# Antibody Fv variants against a dodecin domain-containing protein

Target, dodecin domain-containing protein: MAVLNTIELEGVSEVGWREAAHEALKEASKTLRNIQRLDILGTTAVVRDDAIVEYRTQVRLTFEVESTR

Starting Fv, numbered sequentially along each chain: VH: QVHLVQSGSELKKPGASVKVSCKASGYTSDDYAIKWVRQAPGQGLEWMGWINTDSRARAYAQGFTGRFVFSLDTSVDTAFLEISSLKTEDTGIYYCATHEDDDEESGGRFLGNLSVWGRGTLVTVSS VL: QSVLTQPPSASGTPGQSVNISCSGSSSDGDDDDFYWYQQLPGTAPKLLIYRDDERPSGVPDRFSGSKSDTSASLAISGLRSEDEADYYCATFDAGRFGQLFGGGTKLTVL

Predicted complex (target, then binder):
Amino acid sequence: MAVLNTIELEGVSEVGWREAAHEALKEASKTLRNIQRLDILGTTAVVRDDAIVEYRTQVRLTFEVESTR
Amino acid sequence: QVHLVQSGSELKKPGASVKVSCKASGYTSDDYAIKWVRQAPGQGLEWMGWINTDSRARAYAQGFTGRFVFSLDTSVDTAFLEISSLKTEDTGIYYCATHEDDDEESGGRFLGNLSVWGRGTLVTVSS
Amino acid sequence: QSVLTQPPSASGTPGQSVNISCSGSSSDGDDDDFYWYQQLPGTAPKLLIYRDDERPSGVPDRFSGSKSDTSASLAISGLRSEDEADYYCATFDAGRFGQLFGGGTKLTVL
């Protein structure tokens, strides 16, 4: 029987906050199976010389806990 | 073949910041994770979290969300741990760890195996 | 954080065998791989056993690991004075997406 669990992580992108969230999902998918939900917990950006140079998106992923290794 | 070289010890006052470096060498892949582990004086090992060098995604264990920031400078194959608003309770040895390159059996990209360790960076926070 | 329980200390005499236990579970209570680390005084930890019972290259075969349900055991046969160290068990917890360490066992070789 599978159990739904969550994990929080932060994704990063030079393109935008949505793309940063996708990077987090992509990375998590290497280890976790059956990821069903992504919640945006917050967004930040690194600013340098009056320009955004990096987007960061904090996410919570909901997934089914089975064999992960 | 894979080696992790950490920066030297730090002596800081409460309220200051510190940035510990962890330089990796011997990897042919640019997709690996640097894991951080803390050891307070006379105590056990404590998982802090990880950062992936390709995706730059990162995750922090409970208790390490806030004043602790993982970052990378991939131009010099170096990961960083920054601790802000230092407290005396932050005193301890901070290790970086990872896996051997091409070690498929170690679970290389996965977070379960710490086969390569830095020597640790002692951070002392005192008045 | 979940807890992996180890005895705080263990001891033996040279040539004897010792077992160090490790008990606890992830959120589901099964499927965890157990890892063991040796930390000699004043040094960084060193991976001793991975995936319950496998030894990295360079680790003597007198170190062996085993697993039963949600418990793991590190066996050290033919104890030597250089085995005096702290020993930590650990699991990767998929529900936490990270490591869980035991509290450590200080091994004294008399």

All structures and outcomes here were computed, and none was measured.

## Heavy-chain N52→Y, F110→Y, L111→W; light-chain G95→M

Heavy-chain N52 (CDR-H2) hydrogen-bonded to the target's helix residue E27, and F110 (CDR-H3) lay against T31. L111 had no stable contact, and light-chain G95 grazed target T6. The variant was predicted to bind far worse than its parent, the starting design. It could not be placed reliably, so no single edit could be blamed.

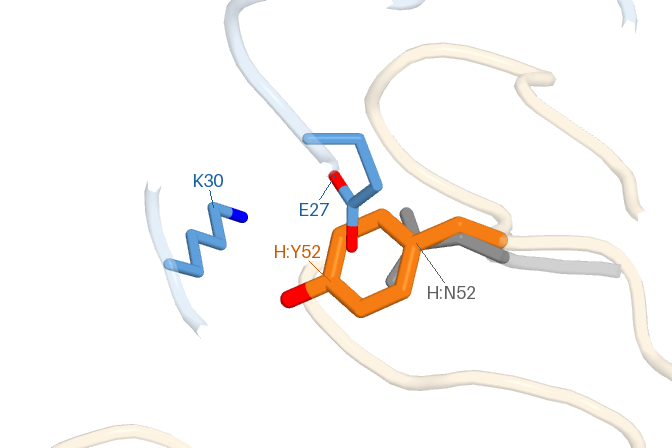
Heavy-chain N52→Y near target E27 and K30, with the old side chain gray, the new one orange and target residues blue. Only one of the repeated predictions is pictured each time, with dashes for its possible hydrogen bonds; some don't hold up in repeat predictions, and the text doesn't count them.

## Light-chain F92→W

F92, in CDR-L3, had no lasting target contact. The modelled interaction kept about the parent's strength. Tryptophan made no stable contact either, so the larger ring probably had little to add. The parent was kept.

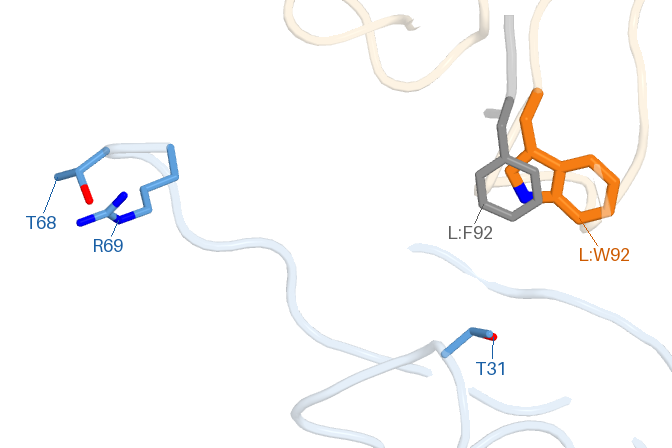
Light-chain F92→W with target T31, T68 and R69.

## Heavy-chain D31→L, G112→S; light-chain D28→Y, F97→P

Heavy-chain D31 (CDR-H1) formed a salt bridge with target K30, close to the like-charged E27. Light-chain F97 (CDR-L3) rested on target I7 and L32, while G112 and D28 made no regular contact. On this prediction, the edits would make binding much weaker. No dependable binding mode emerged, perhaps because a charge pair and an aromatic contact were removed together.

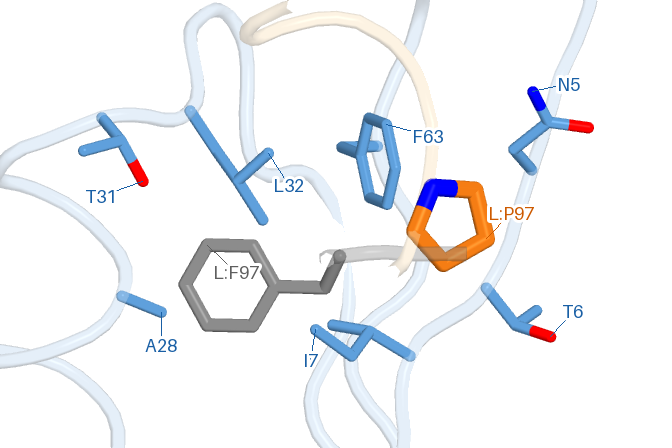
Light-chain F97→P with target N5, T6, I7, A28, T31, L32 and F63.

## Heavy-chain N52→R

This edit changed only the asparagine hydrogen-bonded to target E27. It lowered predicted binding, and the parent stayed. Arginine formed a salt bridge with E27 but brought its positive charge near target K30, and heavy-chain S55 lost its packing against E27. The long side chain may have crowded a site better suited to a short one.

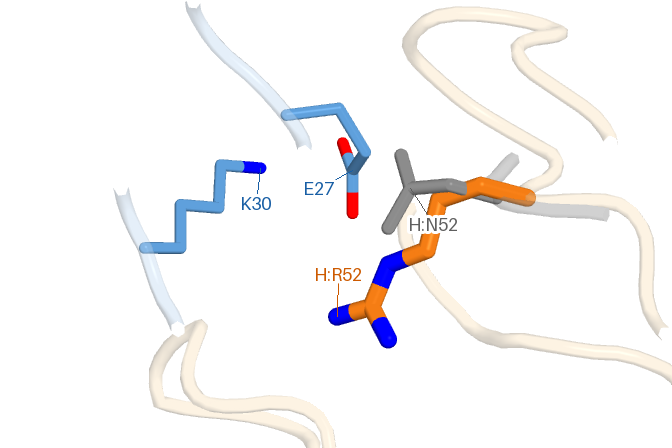
Heavy-chain N52→R with target E27 and K30.

## Heavy-chain A57→L, F110→Y; light-chain F92→L, A94→G

Heavy-chain A57 (CDR-H2) touched target E27 and F110 touched T31; neither light-chain residue engaged the target consistently. Computed affinity fell sharply. The position of the Fv became uncertain, leaving no contacts to explain the drop.

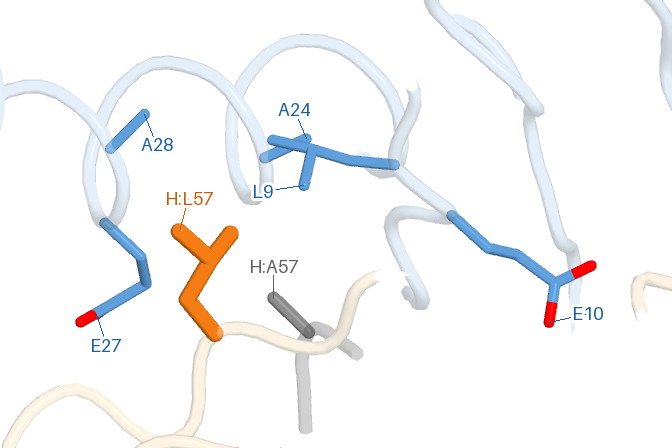
Heavy-chain A57→L with target L9, E10, A24, E27 and A28.

## Heavy-chain S55→Y, R58→I, A59→L, G112→A

In CDR-H2, S55 hydrogen-bonded to target E27 and A59 touched L9. R58 lay along the target strand at E10 and V12, holding E10 by a backbone hydrogen bond and a salt bridge, though near the like-charged target R56. G112 had no stable contact. The predicted outcome was a large loss of affinity.

Y55 left E27 for target V12, E54 and R56. I58 kept the backbone bond but could not form the salt bridge, and L59 still touched L9. Heavy-chain R56 gained a backbone bond to target V12 but lost its salt bridge to E14. The new contacts apparently could not replace the polar ones to three glutamates.

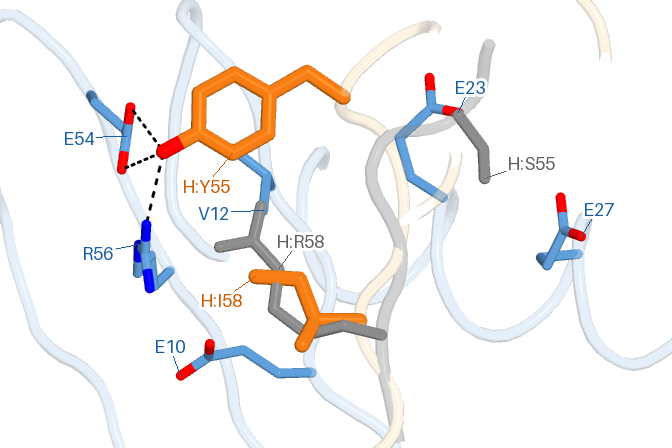
Heavy-chain R58→I and S55→Y with target E10, V12, E23, E27, E54 and R56.

## Heavy-chain R56→M, R58→W, L111→Y; light-chain S27→N

Heavy-chain R56 and R58 paired with target E14 and E10, respectively; L111 and S27 had no persistent partners. According to the prediction, the variant bound far worse than the parent. It had no well-defined placement. Removing both positive charges opposite these glutamates was a plausible cause.

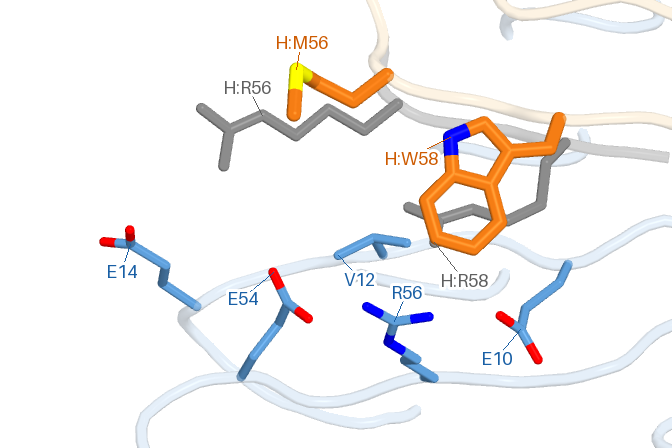
Heavy-chain R58→W and R56→M with target E10, V12, E14, E54 and R56.

## Heavy-chain S55→G, A59→P, G112→M; light-chain D28→Y

Heavy-chain S55 bonded to target E27 and A59 touched L9, while the other two residues lacked stable contacts. The modelled interaction lost much of its strength, and the complex was poorly defined. Glycine removed a hydroxyl, and proline may have distorted the backbone beside the R58 bond to target E10.

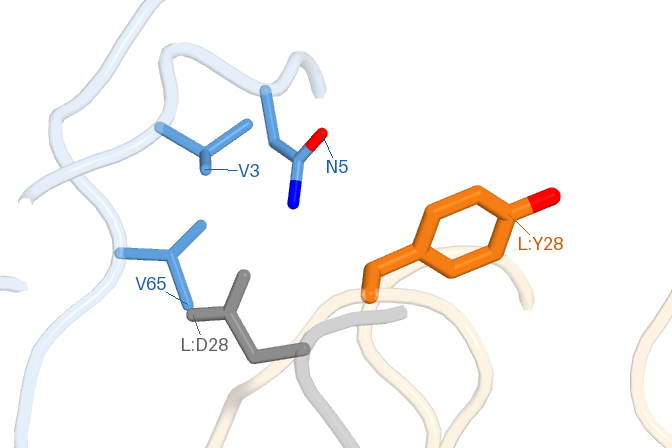
Light-chain D28→Y, laid onto the parent's pose, with target V3, N5 and V65.

## Heavy-chain S55→H; light-chain G95→H, R96→V, F97→T

Heavy-chain S55 bonded to target E27. In CDR-L3, G95 brushed target T6, R96 had no regular partner, and F97 covered I7 and L32. These edits were expected to make binding far weaker. No trustworthy arrangement was found, possibly because contacts from both chains were disturbed at once.

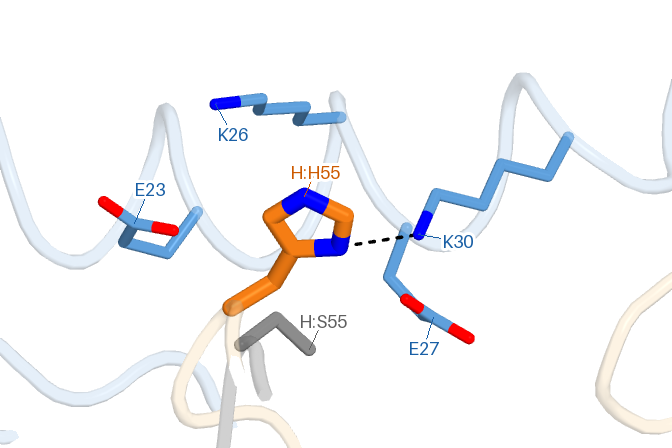
Heavy-chain S55→H with target E23, K26, E27 and K30.

## Heavy-chain D31→Y, N52→L, L111→N; light-chain R96→K

Heavy-chain D31 and N52 held target K30 and E27, whereas L111 and R96 made no lasting contact. Here the edits greatly lowered predicted binding, and the Fv had no clear position. Tyrosine cannot form the salt bridge, nor leucine the side-chain hydrogen bond, which may have loosened the hold on the helix.

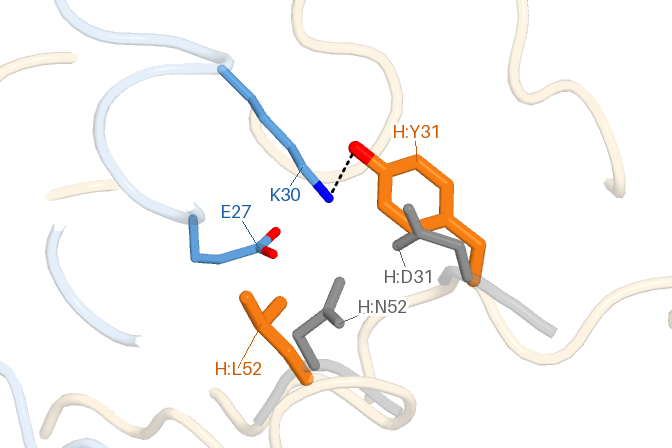
Heavy-chain N52→L and D31→Y with target E27 and K30.

## Heavy-chain R56→I, F110→Y, G112→N; light-chain F97→Y

Heavy-chain R56 paired with target E14, F110 touched T31, and G112 had no stable contact. Light-chain F97 sat against target I7 and L32. Predicted affinity dropped steeply, so the starting design remained the parent.

Both tyrosines kept their packing and added hydrogen bonds to target T31, and light-chain A94 reached target F63. I56 touched V12 but gave up the E14 salt bridge. That loss may have outweighed the gains, although it was not tested alone.

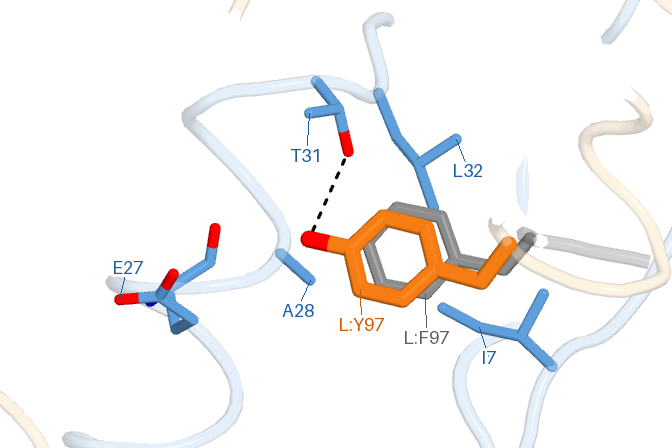
Light-chain F97→Y with target I7, E27, A28, T31 and L32.

## Heavy-chain A57→V

A57 touched only target E27. The predicted outcome was essentially unchanged affinity, and the edit was not kept. Valine also reached target L9, E23 and A24, and heavy-chain R56 gained a salt bridge to target E54, but heavy-chain A59 lost L9. The gains and the loss may have cancelled.

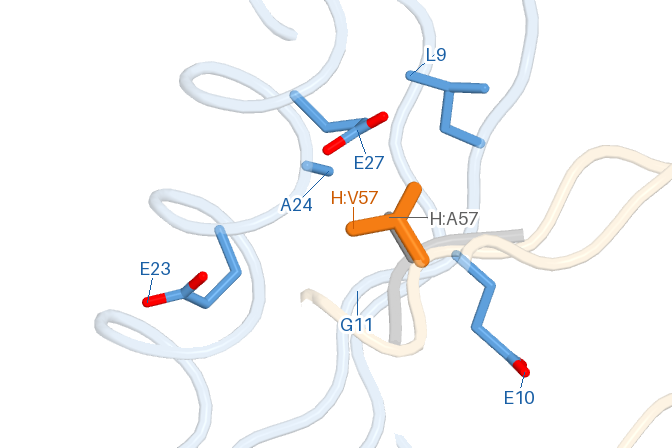
Heavy-chain A57→V with target L9, E10, G11, E23, A24 and E27.

## Heavy-chain N52→S

N52 lay against target E27 and hydrogen-bonded to it. According to the prediction, the serine variant bound better, and it became the parent.

Serine kept both interactions with a shorter side chain, which may have fitted more easily, consistent with arginine's poorer showing. The other contacts did not explain the gain: heavy-chain W50 and A59 lost target L9, F110 lost T31, and D54 came near the like-charged E27.

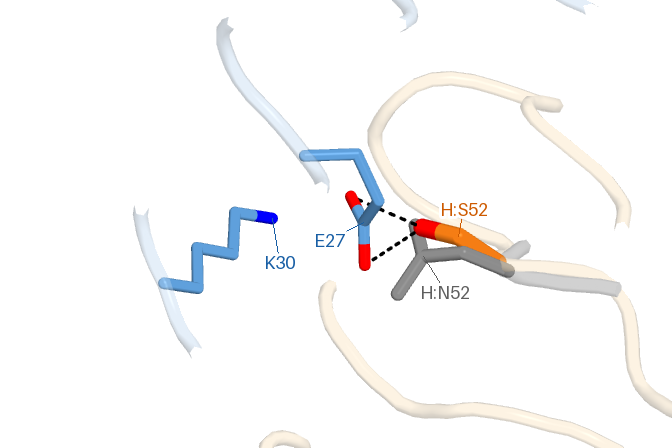
Heavy-chain N52→S with target E27 and K30.

## Heavy-chain D54→G, G107→P, F110→R; light-chain G29→I

In the new parent, heavy-chain D54 (CDR-H2) formed a salt bridge with target K30 but sat close to E27. The other three residues had no stable contact. The modelled interaction gained strength, and all four edits were carried forward.

In CDR-H3, R110 formed a salt bridge with target E27 and lay against K30 despite their like charges, while P107 touched T31. G54 and I29 made no lasting contact, and heavy-chain W50 and A59 regained target L9. Exchanging a negative charge near E27 for a positive one probably helped, but no edit was isolated.

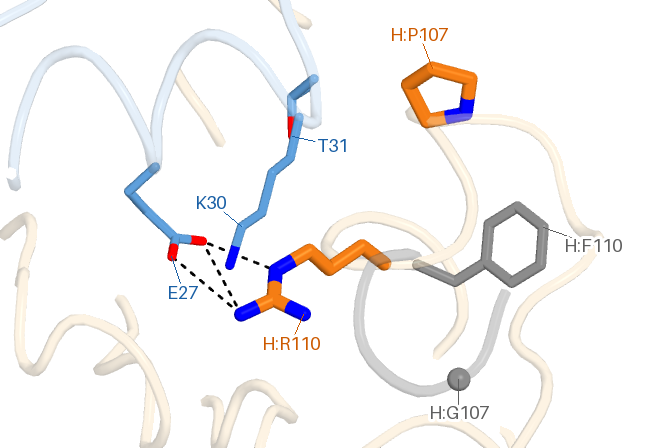
Heavy-chain F110→R and G107→P with target E27, K30 and T31.

## Light-chain F97→Y

F97 now touched target I7, L9, A28, T31 and L32. On this prediction, tyrosine would make little difference to binding, and the parent was kept. Y97 retained I7 and L32 and hydrogen-bonded to T31, but lost L9 and A28. Heavy-chain R110 gained contact with T31, while W50 lost L9 and light-chain F92 lost T31. The new bond seemed only to offset the lost packing.

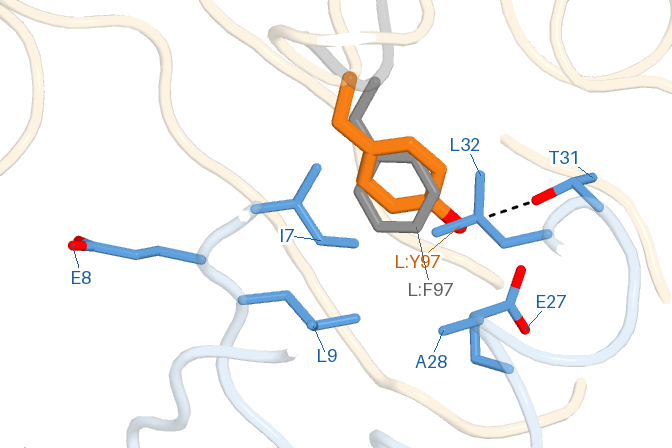
Light-chain F97→Y with target I7, E8, L9, E27, A28, T31 and L32.

## The final design and what the target favored

The best design carried heavy-chain N52→S, D54→G, G107→P and F110→R with light-chain G29→I. It had a confidently modelled interface and was predicted to bind better than the start.

Final sequence: VH: QVHLVQSGSELKKPGASVKVSCKASGYTSDDYAIKWVRQAPGQGLEWMGWISTGSRARAYAQGFTGRFVFSLDTSVDTAFLEISSLKTEDTGIYYCATHEDDDEESPGRRLGNLSVWGRGTLVTVSS VL: QSVLTQPPSASGTPGQSVNISCSGSSSDIDDDDFYWYQQLPGTAPKLLIYRDDERPSGVPDRFSGSKSDTSASLAISGLRSEDEADYYCATFDAGRFGQLFGGGTKLTVL

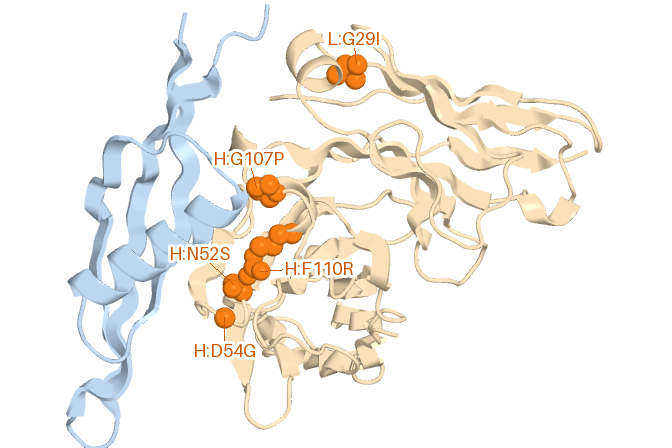
The final complex, with the target pale blue, the binder pale orange and side chains that differ from the start as orange spheres.

The predictions favored surrounding target E27 with small hydrogen-bond donors at heavy-chain 52 and 55, backed by W50 and an arginine at 110. Heavy-chain D31 paired with target K30, and arginines at 56 and 58 met target E14 and E10, with 58 also bonding through its backbone. Alanine or valine suited heavy-chain 57. The nonpolar patch around target I7, L9 and L32 accepted phenylalanine or tyrosine at light-chain 97, while heavy-chain P107 and L111 and light-chain F92 flanked target T31.

The predictions argued against a long side chain at heavy-chain 52, even one offering a salt bridge. Every variant replacing heavy-chain D31, S55, R56 or R58 was predicted to bind far worse, though always with other edits present. They favored keeping those polar contacts over trading them for extra packing.